# Shaping a nanobody against a Sphingomonas VapC toxin

The target is a VapC family toxin from a type II toxin-antitoxin system of an unclassified Sphingomonas: MIVVDASLAVKWFLTEPDSNLALDLLERAEPDLCGPHFLGQEVCRALVAAANARRVEAVTARSAIRVWLARIESGQMPLHPVDWRMVQRATNIAIDLGHPLADCIYLALAIELDCELATCDAKFQAKASAVYPRVRLLSDFN

The starting binder is a 113-residue nanobody: QVQLQESGGGLVQAGGSLRLSCAASGNIRDFKYAGWYRQAPGKEREFVAAIILDTAIAYADSVKGRFTISRDNAKNTVYLQMNSLKPEDTAVYYCASRFFQYWGQGTQVTVSS

Backbone model:
Amino acid sequence: MIVVDASLAVKWFLTEPDSNLALDLLERAEPDLCGPHFLGQEVCRALVAAANARRVEAVTARSAIRVWLARIESGQMPLHPVDWRMVQRATNIAIDLGHPLADCIYLALAIELDCELATCDAKFQAKASAVYPRVRLLSDFN
Amino acid sequence: QVQLQESGGGLVQAGGSLRLSCAASGNIRDFKYAGWYRQAPGKEREFVAAIILDTAIAYADSVKGRFTISRDNAKNTVYLQMNSLKPEDTAVYYCASRFFQYWGQGTQVTVSS
């Protein structure tokens, strides 16, 4: 199993730096990719933001969201509940690292599942690896 | 860089079937996310179907159960099998990759009543 964050998952739908690496990970590691339920909302938020900023056409964002939700509903993108205990762990990590809570929710789930966390954020990876060594950059999955 | 060529459109009676093809060439890595979109005169483009890799498939509600998207990786080709066609399916159908970043010239589908 590999937990992915929203910055990585958005690259499946939008053309961004390293989008090809994100698609390669999807092809090789499906069905082992997962995330917290929060990931579902975060990807949708990023796609809406891209449309509202006119970085993509509305039809592009709407079709990407449809595909994303279909993957979740079909079970091809397993999403896990995050309980109170994991939220408390995420808040403690976020305060200890001086880092936003949202990213630490992904880390708390990876710790709970005893699996890797894949991220595109090199600064977060460097900070988080002090707490949990199984945090890897997308670029390192080659 | 990916080049897309649609074919298989035409005139068909309501209730009939057509199979559209989309052949990809050039940078085919961009074709791993492929889809079909359509546009009727005076309307905005709308999503029809998408296939990511070999297994991630989605459809617009208006075509579910009637249309089937599929892929032949050996030929770098994506198909849209359209059954039980209705006059409201009349449109130019575009093959696209990467969420309509790259698209073909389109193929006309006309469904007569």
């Amino acid at each position: 199993m590999i937990v992915v964050d929203a910055s990585l998952a958005v690259k499946w739908f939008l053309t961004e730096p390293d989008s090809n690496l994100a698609l390669d990970l999807l092809e090789r590691a499906e069905p082992d990719l997962c995330g917290p339920h929060f990931l579902g909302q975060e990807v949708c938020r990023a796609l809406v933001a891209a449309a509202n900023a006119r970085r993509v056409e509305a039809v592009t964002a709407r079709s990407a969201i449809r595909v994303w939700l279909a993957r979740i509903e079909s079970g091809q993108m397993p999403l896990h509940p995050v309980d109170w205990r994991m939220v408390q762990r995420a808040t403690n990590i976020a305060i200890d690292l001086g880092h936003p809570l949202a990213d630490c929710i992904y880390l708390a789930l990876a710790i709970e599942l005893d699996c890797e966390l894949a991220t595109c954020d090199a600064k977060f990876q460097a900070k988080a690896s002090a707490v949990y060594p199984r945090v890897r950059l997308l670029s390192d999955f080659n | 860089q990916v080049q897309l060529q649609e074919s298989g459109g035409g005139l068909v009676q309501a209730g009939g079937s057509l199979r559209l093809s989309c052949a990809a060439s050039g940078n085919i890595r961009d074709f791993k996310y492929a889809g079909w979109y359509r546009q009727a005169p005076g309307k905005e483009r709308e999503f029809v179907a998408a296939i990511i890799l070999d297994t991630a498939i989605a459809y617009a509600d208006s075509v579910k159960g009637r249309f089937t998207i599929s892929r032949d990786n050996a030929k770098n080709t994506v198909y849209l099998q359209m059954n039980s066609l209705k006059p409201e399916d009349t449109a130019v159908y575009y093959c696209a990759s990467r969420f309509f970043q790259y698209w073909g010239q389109g193929t006309q589908v006309t469904v007569s009543s």

The site is mostly helical. The binder's CDR1 and CDR2 loops meet the target stretch from Phe13 to Glu27, CDR2 also reaches target Val67 and Arg71, and CDR3 lies by target Phe13, Thr15 and Thr60. Framework residues cover target Ser63 and Arg66. Numbering is sequential along each chain and follows no antibody scheme.

All structures and effects on binding here are computed, not measured.

## CDR1 and its surroundings

The first variant is R29Y, replacing an arginine that rests against target Asn20 and forms a salt bridge with Asp24. Our model estimates that it diminishes binding, so the starting design stays. The tyrosine touches both residues and hydrogen-bonds to Asp24, but binder Arg45 loses its salt bridge to target Glu57, and binder Thr55 its backbone hydrogen bond to target Gln76. New contacts with target Val67 and Ser19 apparently do not repay these losses.

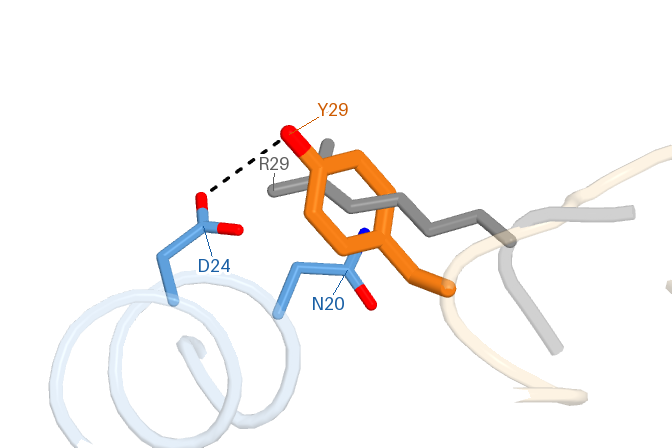
R29Y beside target Asn20 and Asp24, with the old side chain gray, the new one orange and target residues blue. These views use one predicted model apiece and draw its polar contacts as dashes; the text counts only contacts that most of the models share.

D30A removes an aspartate that only grazes target Asn20. Grafting it onto the starting design is predicted to loosen the grip. The alanine makes no lasting contact, and the contacts alone do not explain the decline.

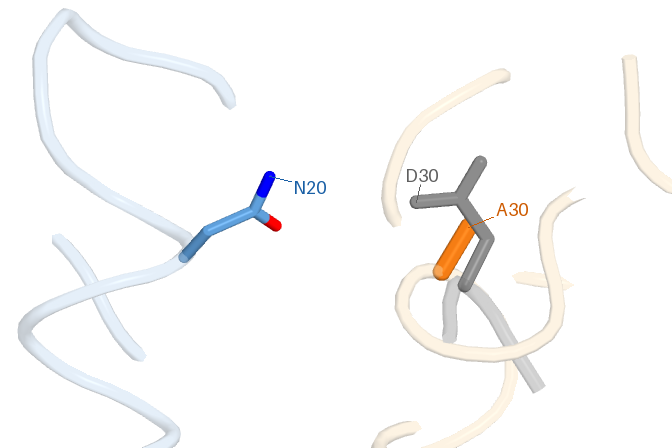
D30A with target Asn20.

Y33W+A50M enlarges a tyrosine lying against target Phe13 and an alanine just within reach of target Val67. After these mutations, the binder is expected to hold on more loosely than the starting design. It cannot be placed reliably on the target, so crowding is only a guess, and neither mutation can be singled out.

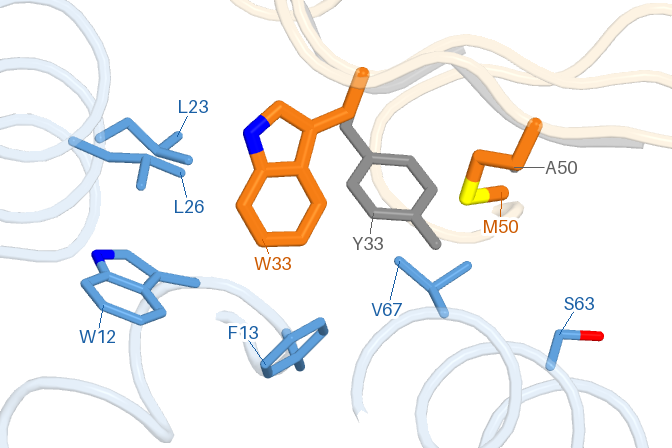
Y33W+A50M with target Trp12, Phe13, Leu23, Leu26, Ser63 and Val67.

## The three loops around target Phe13 and Leu26

Two changes are made to CDR3: F99A+Q101D. The phenylalanine contacts target Phe13, Thr60 and Ala64, with a backbone hydrogen bond to Thr60, while the glutamine hydrogen-bonds to target Thr15. The predicted outcome is an improvement, and this becomes the best design so far.

The new alanine touches target Thr15, and the aspartate has no steady partner. Elsewhere, binder Tyr33 gains contact with target Ala64 and a hydrogen bond to its backbone, and binder Ile52 reaches target Leu26. Losing the ring may let the other loops settle closer, though the two mutations are not tested apart.

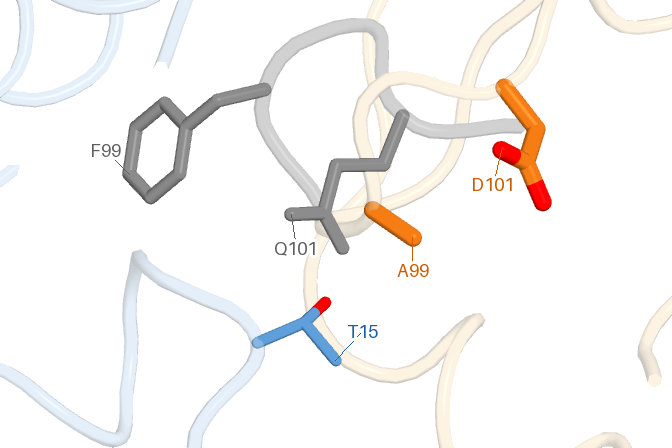
F99A+Q101D near target Thr15, with the old binder laid onto the new pose.

Here R29H+D30L+L53F is examined. The arginine touches target Asn20 and pairs with Asp24, the aspartate brushes Asn20, and the leucine lies on target Leu26 and Glu27. Modelled binding is greatly diminished, and the variant is dropped. With no trustworthy structure, the cause stays open.

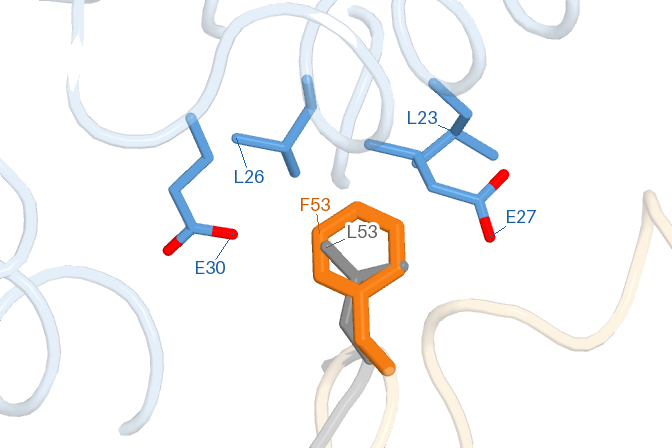
L53F with target Leu23, Leu26, Glu27 and Glu30, the variant laid onto the earlier design's pose.

I52L alters a CDR2 residue seated against target Phe13, Leu26 and Val67. With it, the binder is expected to bind more tightly, and the mutation is carried forward. Leucine touches the same residues, so the contacts do not explain the gain. Moving the branch one carbon away from the backbone may simply fit this hydrophobic patch better.

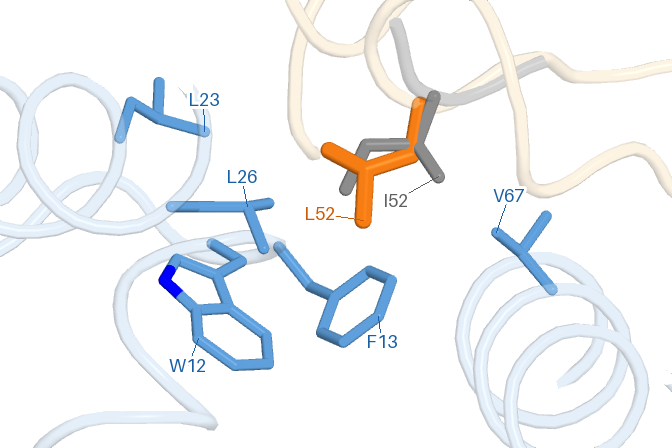
I52L among target Trp12, Phe13, Leu23, Leu26 and Val67.

In Y33W+T55Q+A56N, the outgoing tyrosine contacts target Phe13, Ala64 and Val67 and bonds to the Ala64 backbone. The threonine hydrogen-bonds to target Glu30 and touches Gln76, and the alanine rests on target Arg71. Our model estimates that the combination sharply reduces binding, so it is set aside.

The glutamine bonds to target Gln76 and the asparagine to Glu30 and Arg71. However, the tryptophan loses Phe13 and the backbone bond while picking up target Ser63, and binder Arg98 loses its bond to target Ser19. Polar contacts at the rim may be poor compensation for a displaced central ring.

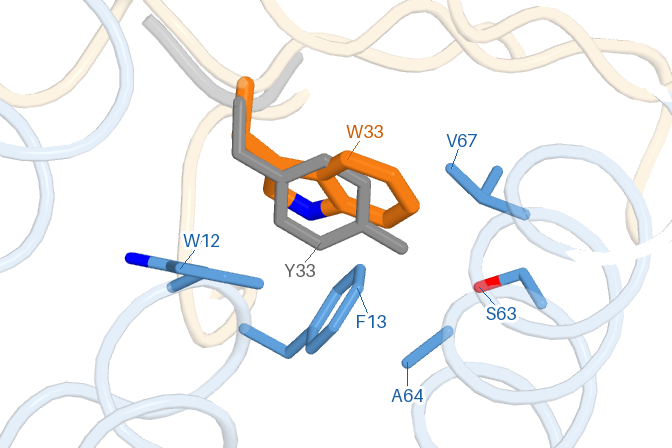
Y33W with target Trp12, Phe13, Ser63, Ala64 and Val67.

L52V+T55L+D101S changes the leucine on target Phe13, Leu26 and Val67, the threonine by target Glu30 and Gln76, and an aspartate now bonded to target Thr15. Grafting these onto the best design so far greatly loosens its predicted grip. The valine touches only target Arg71, and the bonds to Glu30 and Thr15 disappear. Binder Ala56 also leaves Arg71 and binder Asp61 loses its salt bridge to target Arg66, although binder Arg98 gains bonds to the target backbone. Withdrawal from the hydrophobic patch is one plausible cause among several.

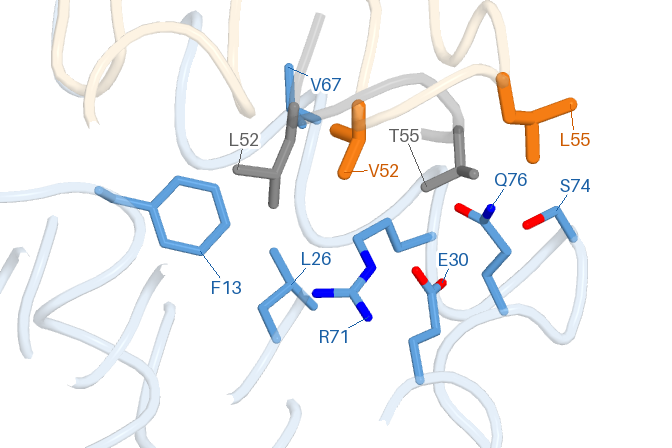
L52V+T55L with target Phe13, Leu26, Glu30, Val67, Arg71, Ser74 and Gln76.

L52S+Y59D+R98S replaces that same leucine, a tyrosine with a backbone hydrogen bond to target Arg66, and an arginine that lies along target Phe13, Leu14, Thr15 and Leu23 and bonds to Ser19. Afterward, the modelled binder holds on far more loosely than the best design so far. No dependable pose emerges, but shortening so many contacting side chains probably costs buried surface.

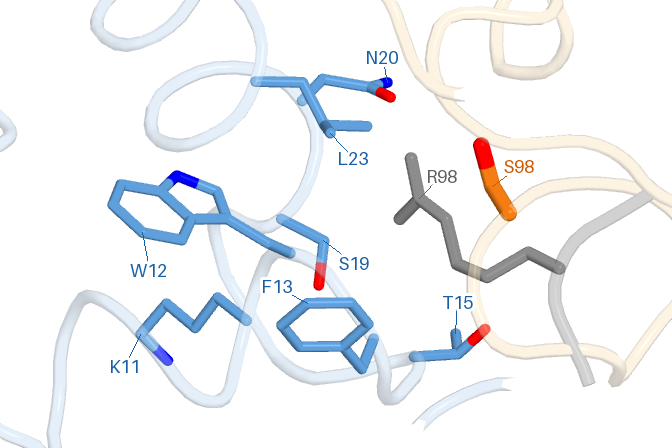
R98S with target Lys11, Trp12, Phe13, Thr15, Ser19, Asn20 and Leu23.

A single change is made to CDR3: F100G, deleting a ring that leans on target Val59 and Thr60. The computed outcome is an improvement, and the mutation is kept. Glycine scarcely reaches Thr60, but the backbone of binder Ala99 now hydrogen-bonds to target Thr60 and to the Phe13 backbone, and binder Arg98 bonds to the backbone of target Lys11. Less bulk and more flexibility probably let the loop lie closer.

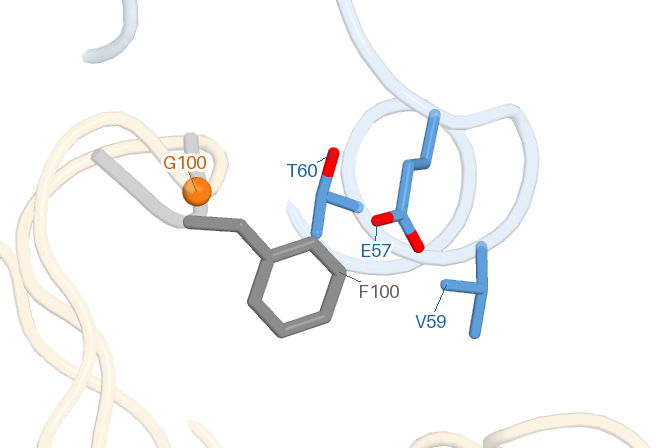
F100G with target Glu57, Val59 and Thr60.

Here Y33F is examined, removing the hydroxyl that bonds to the backbone of target Ala64 from a ring touching Phe13, Ala64 and Val67. Predicted binding is essentially unaffected, and the tyrosine stays. Phenylalanine keeps the ring contacts, while the hydrogen bond goes, as does the salt bridge from binder Asp61 to target Arg66. The ring seems to matter more than its hydroxyl.

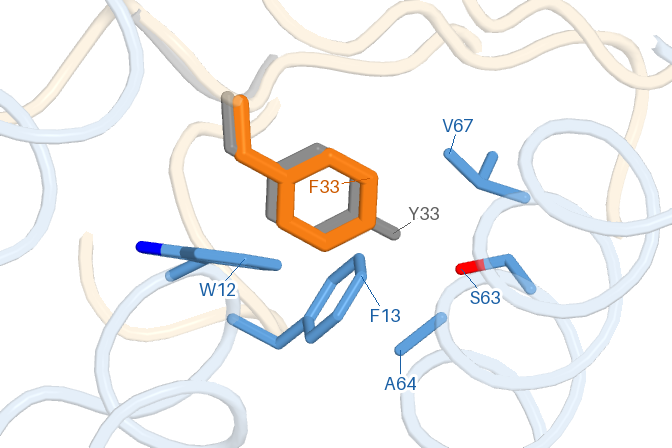
Y33F with target Trp12, Phe13, Ser63, Ala64 and Val67.

## The CDR2 turn

L52Y+T55L replaces the leucine, now against target Phe13 and Leu26, and the threonine, now hydrogen-bonded to target Gln76. With this pair, the binder is expected to bind much less tightly. Its placement is too uncertain to read contacts from, though tyrosine may be too large for the leucine's seat.

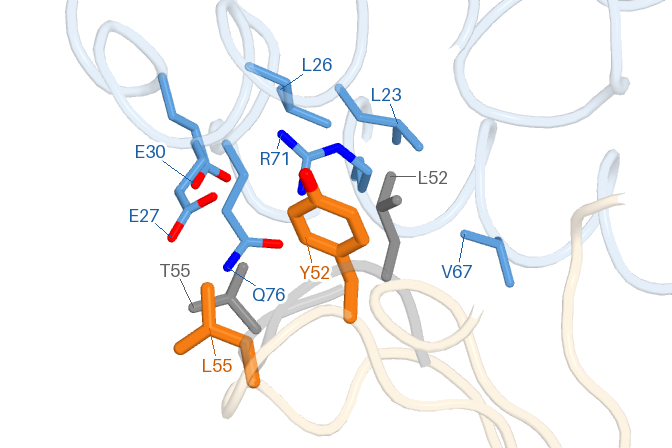
L52Y+T55L with target Leu23, Leu26, Glu27, Glu30, Val67, Arg71 and Gln76.

L52Y+T55K changes the same two residues, with the same starting contacts. Our model estimates a large drop in binding, so neither pair is kept. The tyrosine touches target Leu26 but not Phe13, and the lysine hardly meets Gln76. Binder Arg98 gains target Phe13, but binder Tyr33 comes off target Ala64 and binder Leu53 off Leu26. This suggests that the larger ring displaces its neighbours, although L52Y is never tested alone.

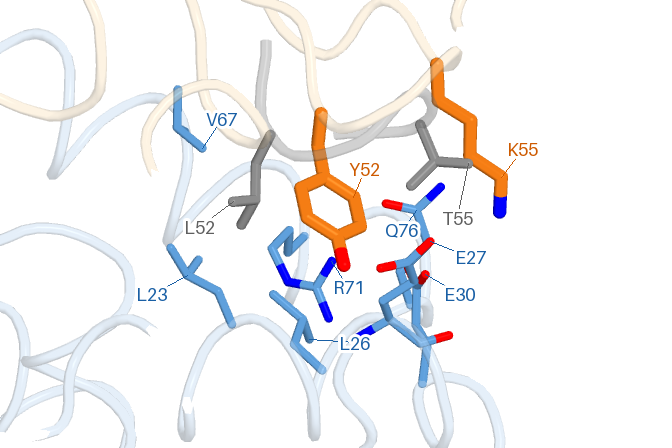
L52Y+T55K with target Leu23, Leu26, Glu27, Glu30, Val67, Arg71 and Gln76.

D54S changes an aspartate with no stable target contact. Grafting it onto the best design so far leaves the predicted grip about the same, and it is not adopted. Serine finds no partner either, which probably accounts for the indifference.

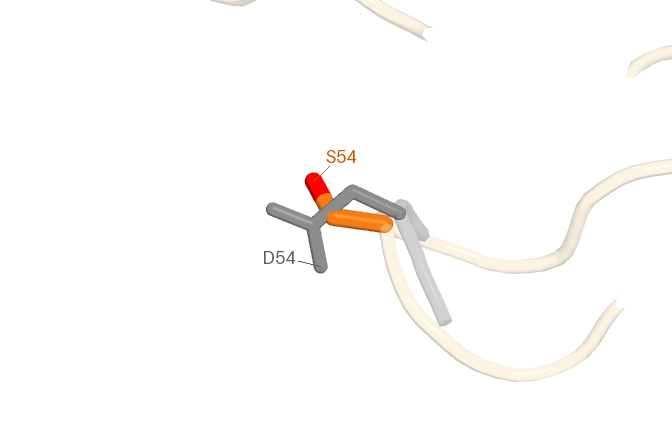
D54S, with no target residue close enough to be drawn.

## CDR1 along target Asn20 to Glu27

R29Y returns in the present background, where the arginine still touches target Asn20 and pairs with Asp24. After it, the binder is predicted to hold on about as tightly as the best design so far, which stays unchanged. The tyrosine contacts only Asn20, so the salt bridge appears dispensable in this setting.

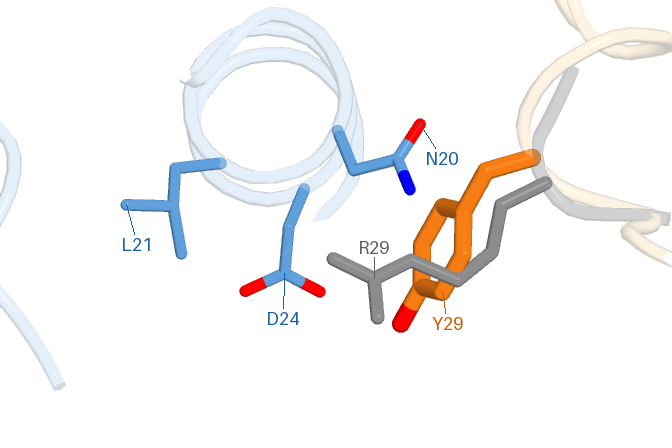
R29Y with target Asn20, Leu21 and Asp24.

A combined change is made to CDR1: R29Y+K32Y+Y33F. The arginine has the contacts just described, the lysine touches target Leu23 and forms a salt bridge with Glu27, and the tyrosine sits on target Phe13, Ala64 and Val67, bonded to the Ala64 backbone. The computed outcome is an improvement, and all three are kept.

Both new tyrosines lie against target Leu23, with binder Tyr29 hydrogen-bonding to Asp24 and binder Tyr32 to Glu27. Binder Phe33 retains the ring contacts, while binder Arg98 loses its bond to target Ser19. The tyrosines may cover the helix better while still satisfying its carboxylates. K32Y is untested alone, so it may act by itself or depend on its companions.

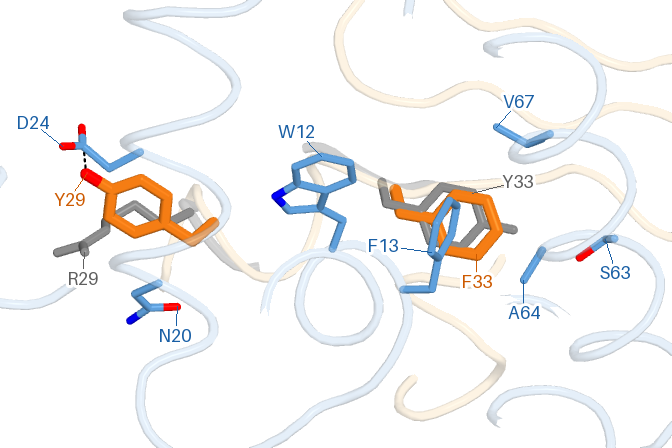
R29Y+Y33F with target Trp12, Phe13, Asn20, Asp24, Ser63, Ala64 and Val67.

## The whole interface

The best design overall carries R29Y+K32Y+Y33F+I52L+F99A+F100G+Q101D and is predicted to bind far better than the start.

Its sequence is: QVQLQESGGGLVQAGGSLRLSCAASGNIYDFYFAGWYRQAPGKEREFVAAILLDTAIAYADSVKGRFTISRDNAKNTVYLQMNSLKPEDTAVYYCASRAGDYWGQGTQVTVSS

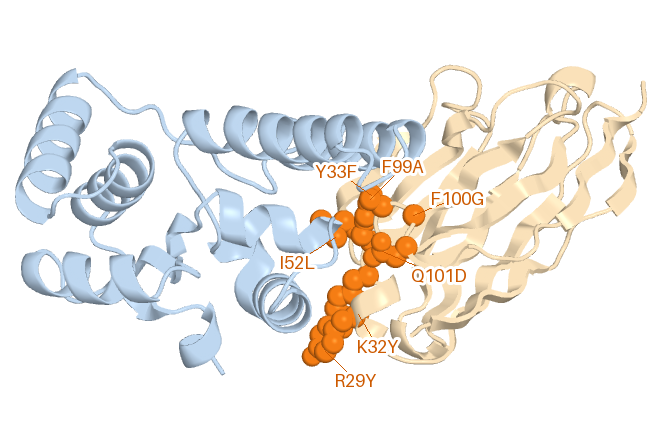
The final complex, with the target pale blue, the binder pale orange and side chains that differ from the start as orange spheres.

The predictions favor closely fitted hydrophobic residues on the patch around target Phe13, Leu26 and Val67: leucine at binder position 52, and phenylalanine or tyrosine at 33. In CDR3 they favor small residues at 99 and 100, which appear to let the backbone make hydrogen bonds, while binder Arg98 and Asp101 engage target Thr15. Tyrosines at 29 and 32, introduced together with Phe33, suit the mixed nonpolar and acidic surface of target Leu23, Asp24 and Glu27. Framework Tyr37, Arg45 and Phe47 complete the modelled interface but are never varied.

The predictions disfavor every variant with tryptophan at binder position 33, with valine, serine or tyrosine at 52, or with Thr55 replaced, though each of these comes with other mutations. They also favor keeping binder Asp30 over alanine, despite its slight contact. Overall, they reward side chains that let the loops settle against the target more consistently than added bulk or extra polar contacts at the rim.